# Mutating a minibinder against a putative gamma-glutamylcyclotransferase

The target was a putative gamma-glutamylcyclotransferase from Puccinia.

Target sequence: MEGLPVSSAPGIQPMPMFFYGTLMNEHILERVIGRPINKLNIQPAQLSGYCRFNIRDAHYPGLIPASAAEVALKRPPTLEEQTVTGMIVSGLSASDVTLLDAFEGEEYESHTAHVKLMNSNSPPVEAIVYLYSPAIVSHKVLPSVWSYDEFLKNHLAQWVVDPNMYRYG

Starting binder sequence: MLPAAIRELLSRDYAGNYVEFSRNYKRGFREYVGSSADSLPPRERKRKRKAFLEFLLARAENPDLRERLRQRRAILES

Predicted structure:
């Protein structure tokens, strides 16, 4: 069971979190939780049945179920469009999780989903994932896949220097 | 009659269930503010968040819920 991202230590959130957007960047994650991430367990993982789409007027993505993506696309999403590669993170404290939740704000809701660890034959792992709020999908989500590489190229530098990128609620 | 997410938030025991707390808290804030929640300027959002937390703390009876709300207030004030 090596590599399983579950923790039961006091003060640690027992369920890992799955990040698929800007929080995959180590600088951004460290900035949000206000502490080094070197003691967290972080592994590549894949989430199926959800689409990672661009958000109107934003650098960051939204994650929506494939059924909602079908409405936005006006066709079923392809297998590739509904498969998201991200990272699963365990060892977060209750404080870390609260700060992450405040960073995500009302645009995102916490849900659970099963993710497949990419470097392991273990069964899917239950993780907390931030879905884009159903209340605003229809007018905020664009029917196009968000690119982490484009974010790194075009926007990361601003996110490193501009505190206005980090609004807590 | 309180809006649905706020009623659900105040009526539940959230010991060990962070996800349900977080979801009801965020949906409750949206109910509290109304349709403008997603377009609020940062300073106004902070002010309304503070009012929402005080509204909830005045009504919350469950100790775990009260502790989670106090943690949110502390982040807001930092």
């Amino acid at each position: 069971m090596e590599g399983l991202p579950v923790s039961s230590a006091p003060g640690i959130q027992p369920m890992p979190m799955f990040f698929y957007g800007t929080l995959m960047n180590e600088h951004i994650l460290e900035r949000v939780i206000g502490r080094p991430i070197n003691k967290l367990n972080i592994q590549p993982a894949q989430l199926s049945g959800y689409c990672r789409f661009n958000i109107r007027d934003a650098h960051y993505p939204g994650l929506i179920p494939a059924s909602a993506a079908e409405v936005a696309l006006k066709r079923p999403p392809t297998l590739e469009e509904q498969t998201v590669t991200g990272m699963i993170v365990s060892g977060l404290s209750a404080s870390d999780v609260t700060l992450l939740d405040a960073f995500e704000g009302e645009e995102y809701e916490s849900h659970t989903a099963h993710v497949k660890l990419m470097n392991s034959n273990s069964p899917p792992v239950e993780a907390i994932v931030y879905l884009y709020s159903p209340a605003i999908v229809s007018h905020k989500v664009l029917p196009s896949v968000w690119s982490y590489d484009e974010f790194l190229k075009n926007h990361l530098a601003q996110w490193v220097v501009d505190p206005n990128m980090y609004r807590y609620g | 009659m309180l809006p649905a997410a706020i009623r659900e938030l105040l009526s539940r025991d959230y010991a060990g269930n962070y996800v349900e707390f977080s979801r009801n808290y965020k949906r409750g804030f949206r109910e509290y503010v109304g349709s403008s929640a997603d377009s609020l300027p940062p300073r106004e959002r902070k002010r309304k968040r503070k009012a929402f937390l005080e509204f909830l703390l005045a009504r919350a009876e469950n100790p775990d819920l009260r502790e989670r709300l106090r943690q949110r207030r502390a982040i807001l004030e930092s």

All structures, and every verdict on whether a mutation helped, hurt or left binding alone, were computed rather than measured.

## D38->A

The mutation D38->A, in a binder loop, was predicted to weaken binding. Like the aspartate, alanine lay against target I136, and it also touched target E106. Elsewhere, however, binder Y18 lost its hydrogen bond and packing with target D101, which may have outweighed the gains. The starting design remained the running best.

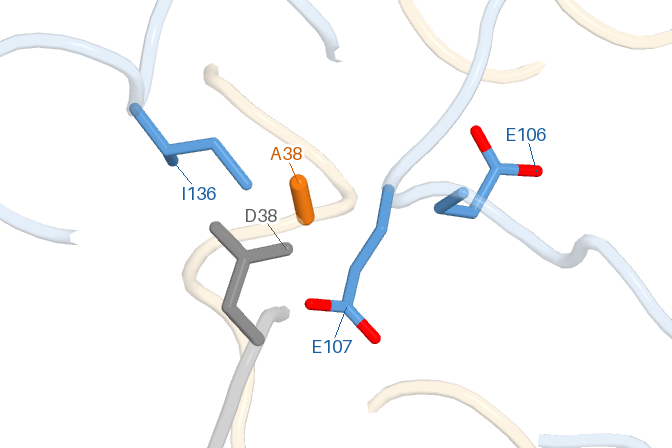
D38->A, with the old side chain in gray, the new one in orange and target E106, E107 and I136 in blue. In every panel, a dashed line is a polar contact in that particular model; some don't hold up in repeat predictions, and the text doesn't count them.

## N17->G and K26->R

Pairing N17->G in a loop with K26->R in helix 2 made the modelled interaction far weaker. Binder N17 had no stable target contact, whereas K26 formed a salt bridge with target D101 and hydrogen bonds to the backbone of D101, G105 and Y108. The mutant could not be placed reliably on the target. Arginine's broad tip may not have fitted the lysine site, or glycine may have loosened the loop.

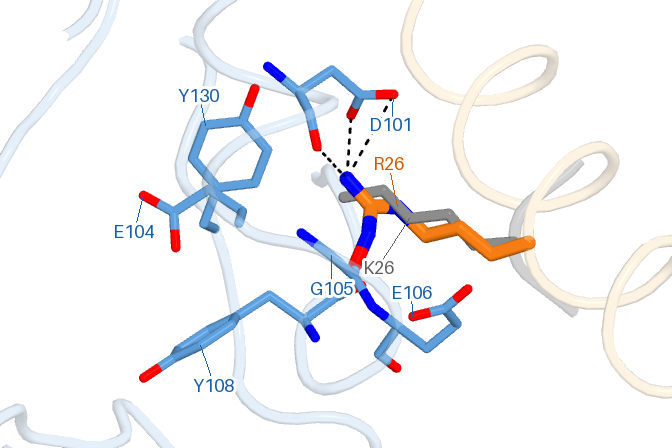
K26->R beside target D101, G105 and Y108.

## Y18->E and R23->E

Together, Y18->E and R23->E in helix 2 were predicted to diminish binding sharply. The tyrosine had packed against and hydrogen-bonded to target V97 and D101, while the arginine had bonded to the backbone of target S110. No dependable complex emerged for the mutant. Placing glutamates near the target's acidic D101 and E109 plausibly caused repulsion.

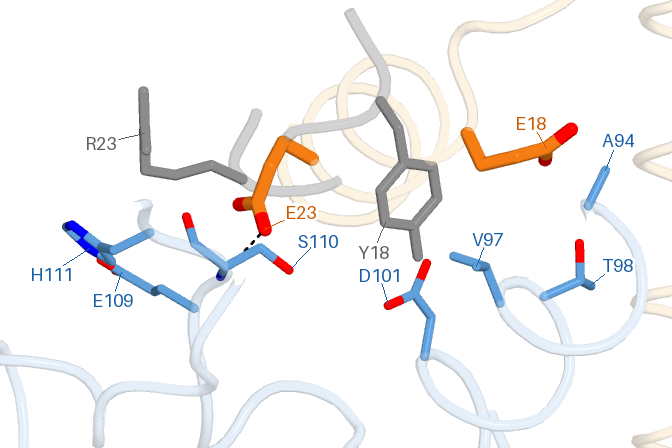
Y18->E and R23->E with target V97, D101, E109 and S110.

## Y18->F

With Y18->F, the modelled interaction got stronger. Removing the hydroxyl gave up the hydrogen bonds to target V97 and D101, but the ring still rested on both and now also met target I128. Nonpolar packing apparently mattered more here than those bonds. This mutant became the running best.

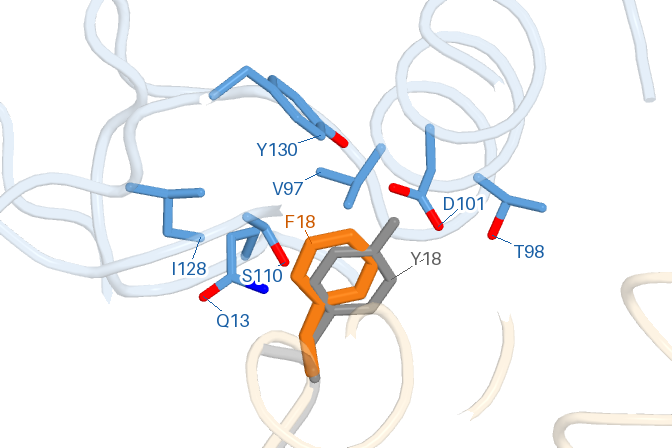
Y18->F among target V97, D101 and I128.

## R45->K and E61->S

The combination of R45->K in helix 3 and E61->S in a loop was predicted to boost binding. Arginine's salt bridge with target E106 gave way to a glancing lysine contact, and position 61 had no lasting partner before or after. Meanwhile, binder R30 gained a hydrogen bond to target S133 and packing on I136, and binder I75 reached target A102. That resettling may explain the gain, though neither mutation was tested alone. Both joined F18 in the running best.

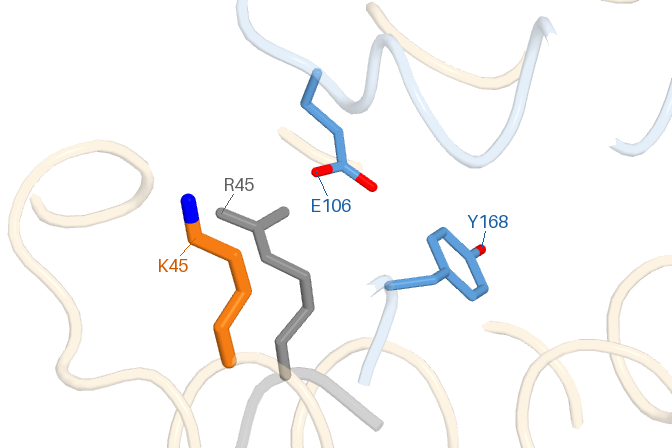
R45->K near target E106 and Y168.

## M1->E and A37->L

Predicted binding was about the same after the loop mutations M1->E and A37->L. Position 1 stayed out of the interface. Leucine added a contact with target E106 that alanine had lacked, but binder R30 let go of target S133 and I136, perhaps cancelling any benefit. Neither mutation was kept.

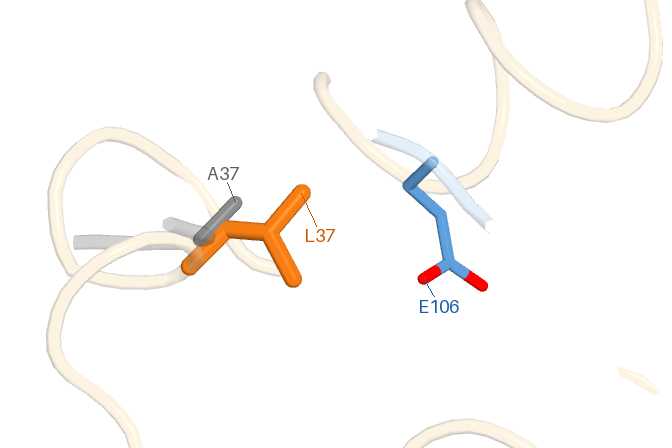
A37->L next to target E106.

## R23->H

On its own, R23->H in helix 2 was predicted to weaken binding greatly. In the running best, arginine hydrogen-bonded to target H111 and the backbone of S110; histidine merely grazed target E109. Binder V19 also lost its backbone hydrogen bond to S110 and its packing on H111. The shorter side chain probably could not reach its partners on this target strand.

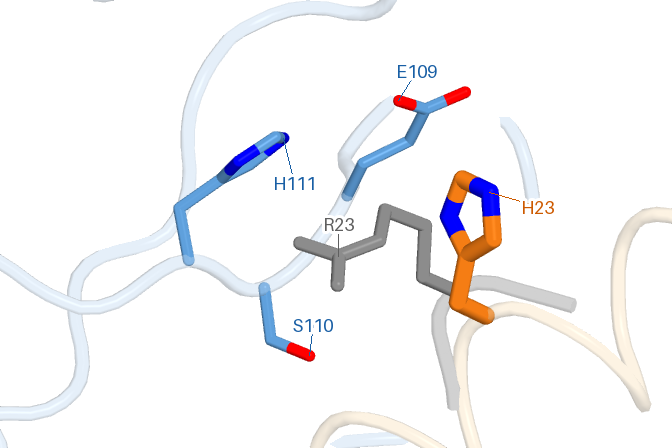
R23->H facing target E109, S110 and H111.

## R23->T and K46->R

The modelled interaction got weaker with R23->T in helix 2 and K46->R in helix 3. Threonine preserved the bond to the backbone of target S110 but not the one to H111, and binder V19 again lost contacts with that strand. At position 46, packing on target G169 dwindled. Shorter reach at position 23 was a plausible cause, although the pairing left this uncertain.

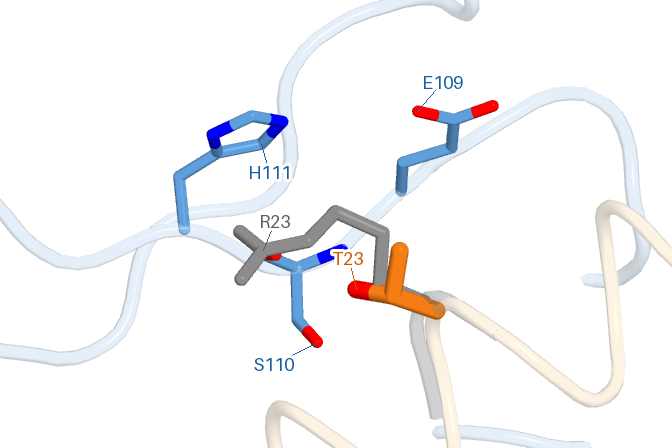
R23->T alongside target E109, S110 and H111.

## R27->K and P42->V

A mutant carrying R27->K in helix 2 and P42->V in helix 3 had diminished predicted binding. Valine touched target R167, as proline had. Lysine, despite its positive charge, lost arginine's salt bridge and packing with target E109, making position 27 the likelier source of the decline.

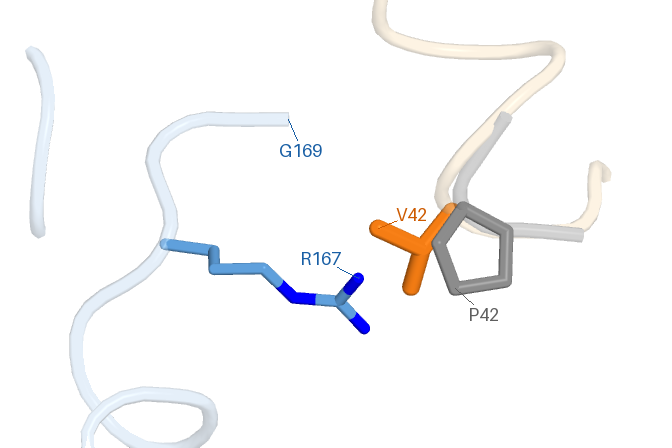
P42->V with target R167 and G169.

## K46->R and R73->Q

Introducing K46->R in helix 3 and R73->Q in helix 4 left the modelled interaction essentially unchanged. This time arginine retained lysine's packing on target G169, while neither residue at position 73 engaged the target. The result pointed toward R23->T as the cause of the earlier loss with K46->R. The running best stayed as it was.

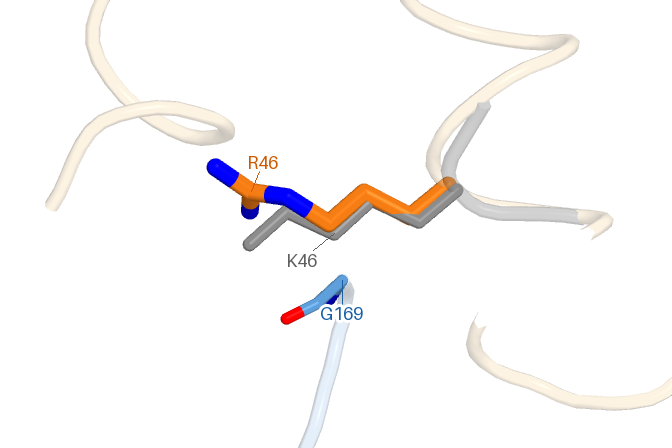
K46->R beside target G169.

## Y32->F

The helix 2 mutation Y32->F made no appreciable difference to predicted binding and was not adopted. Neither ring held a steady target contact. Unlike at position 18, removing the hydroxyl brought no new packing against the target.

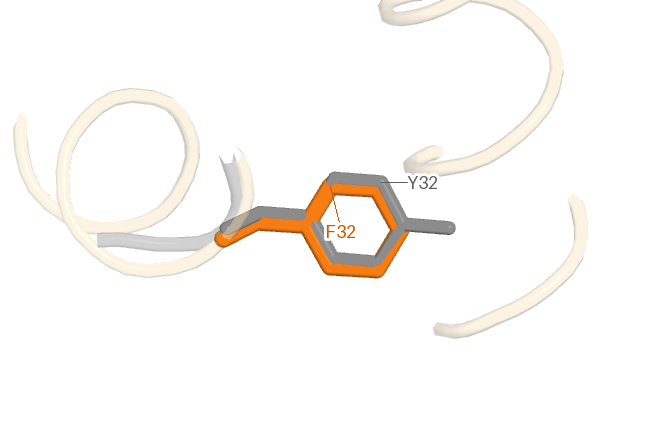
Y32->F, with no target residue near enough to show.

## N17->D and Y32->F

When the loop mutation N17->D accompanied Y32->F, the modelled interaction held about level. Neither position contacted the target consistently, before or after. Binder K26 lost its bond to the backbone of target Y108 at no evident cost. The pair was not carried forward.

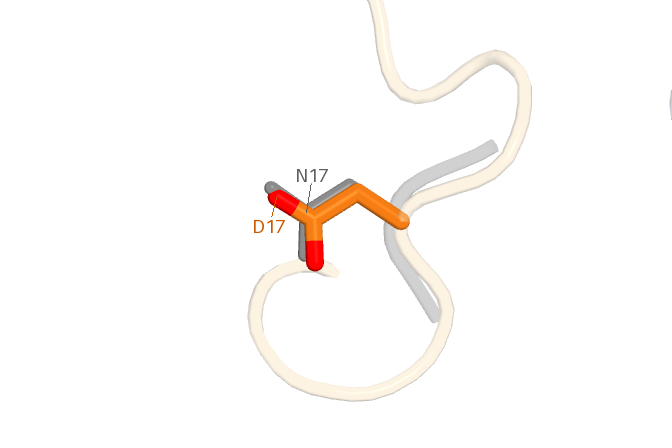
N17->D, with no target residue in drawing range.

## R27->K

Alone, R27->K was predicted to diminish binding. The salt bridge and packing with target E109 vanished again, as did hydrogen bonds from binder V19 and R23 to target S110. The mutation thus needed no help from P42->V to do harm. Arginine's longer reach and flat guanidinium group probably suited E109 better than lysine's amine did.

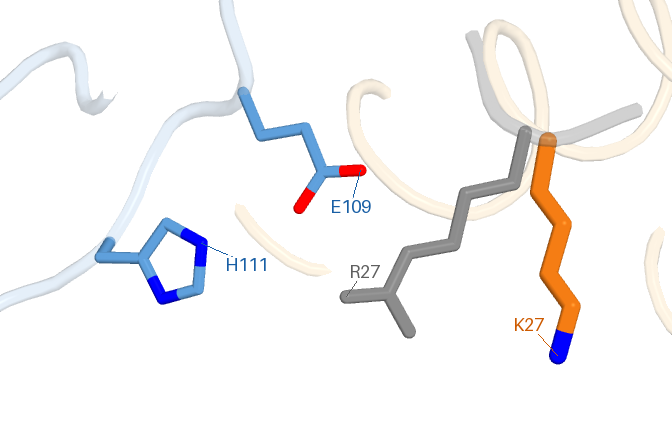
R27->K near target E109 and H111.

## F18->D and L76->V

Combining F18->D in helix 2 with L76->V in helix 4 was predicted to weaken binding. Valine maintained leucine's contact with target Y168. Aspartate still touched target V97 but lost the ring's packing on D101 and I128. A small acid beside acidic D101 seemed the likelier problem, though it was not tested separately.

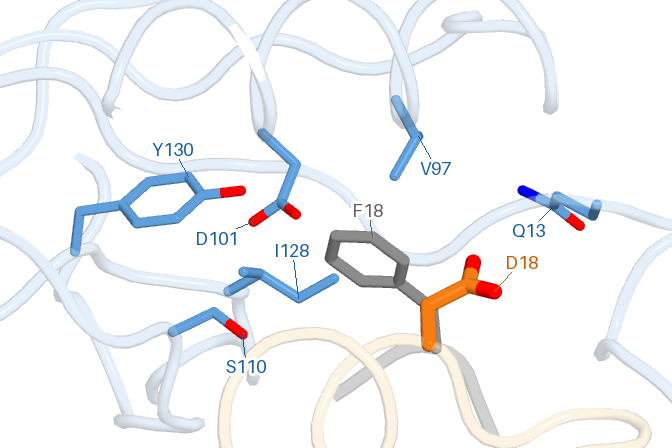
F18->D among target V97, D101 and I128.

## D13->Y and R23->I

The modelled interaction became much weaker with D13->Y in a loop and R23->I in helix 2. Position 13 remained without a regular target partner. Isoleucine, whose side chain cannot form hydrogen bonds, only brushed target S110, and arginine's bonds to S110 and H111 disappeared. As with histidine and threonine, binder V19 lost contacts too, suggesting that R23 helped seat this part of the helix.

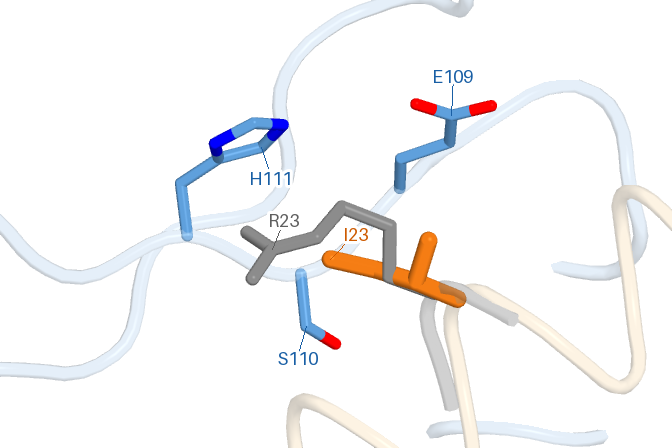
R23->I opposite target E109, S110 and H111.

## E77->D

Predicted binding was preserved by E77->D in helix 4. The mutation shortened an acidic side chain that made no persistent target contact in either form, and it was not retained.

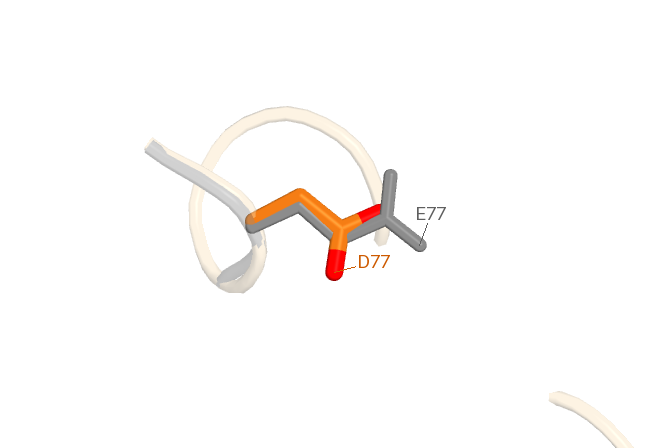
E77->D, with no target residue close enough to appear.

## I75->V

With I75->V in helix 4, the modelled interaction stayed about as strong. Isoleucine had lain against target T98, L99, A102 and Y168, whereas valine reached only L99 and Y168. That reduced packing apparently sufficed, but the mutant did not replace the running best.

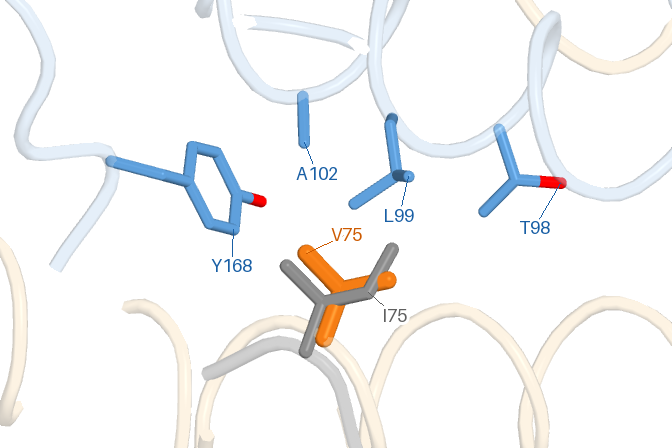
I75->V with target T98, L99, A102 and Y168.

## K26->N

The helix 2 mutation K26->N was predicted to diminish binding severely. Lysine's salt bridge with target D101 and its bonds to the backbone of D101, G105 and Y108 were replaced by simple packing on target E106. Binder V19 and S22 also lost hydrogen bonds to target S110. Asparagine presumably lacked both the length and the charge to serve that cluster of oxygen atoms.

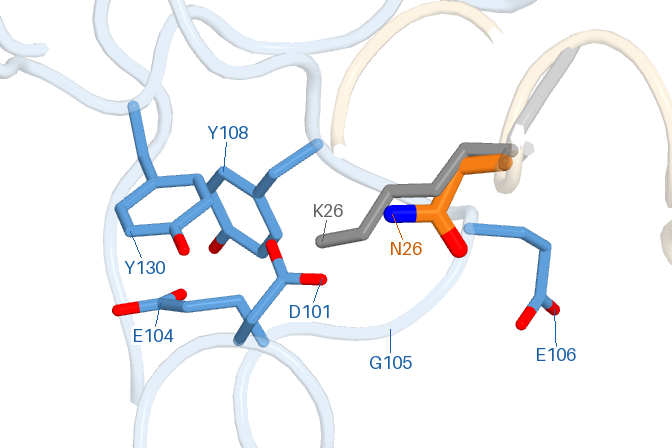
K26->N beside target D101, G105, E106 and Y108.

## The resulting design

The best design overall carried Y18->F, R45->K and E61->S, and was predicted to bind far more strongly than the starting design.

Final binder sequence: MLPAAIRELLSRDYAGNFVEFSRNYKRGFREYVGSSADSLPPREKKRKRKAFLEFLLARASNPDLRERLRQRRAILES

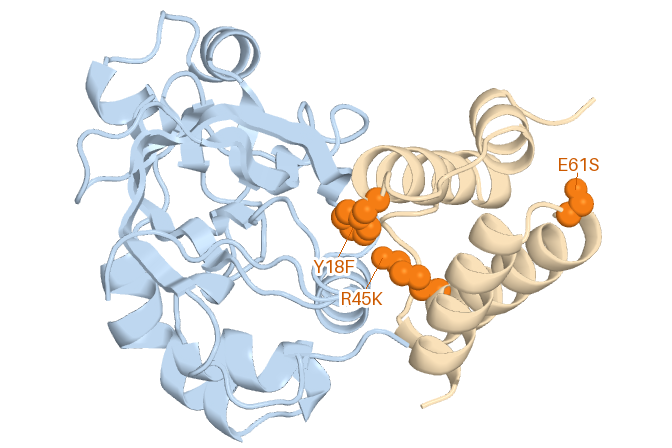
The whole final complex, with the target in pale blue, the binder in pale orange and the side chains changed from the start as orange spheres.

## What this target wants from a binder

The predictions favored long, positive side chains on binder helix 2, facing an acidic target surface. These were lysine at 26 for target D101 and nearby backbone oxygens, arginine at 23 for S110 and H111, and arginine at 27 for E109. At binder position 18, they favored a nonpolar aromatic ring against target V97 and I128.

Around that core, binder V19 and S22 contacted target S110, and binder R30 linked target E106, S133 and I136. Binder R49 and R72 formed salt bridges with target E106 and D101, respectively, while hydrophobic I75 and L76 covered target Y168, with valine tolerated at 75.

The models argued against acids at binder position 18, shorter side chains at 23 or 26, and alanine at 38. Keeping the charge was no guarantee: lysine fell short at 27, and arginine at 26 fared badly in its only test, alongside N17->G. Mutations confined to positions outside the interface left predicted binding about where it was.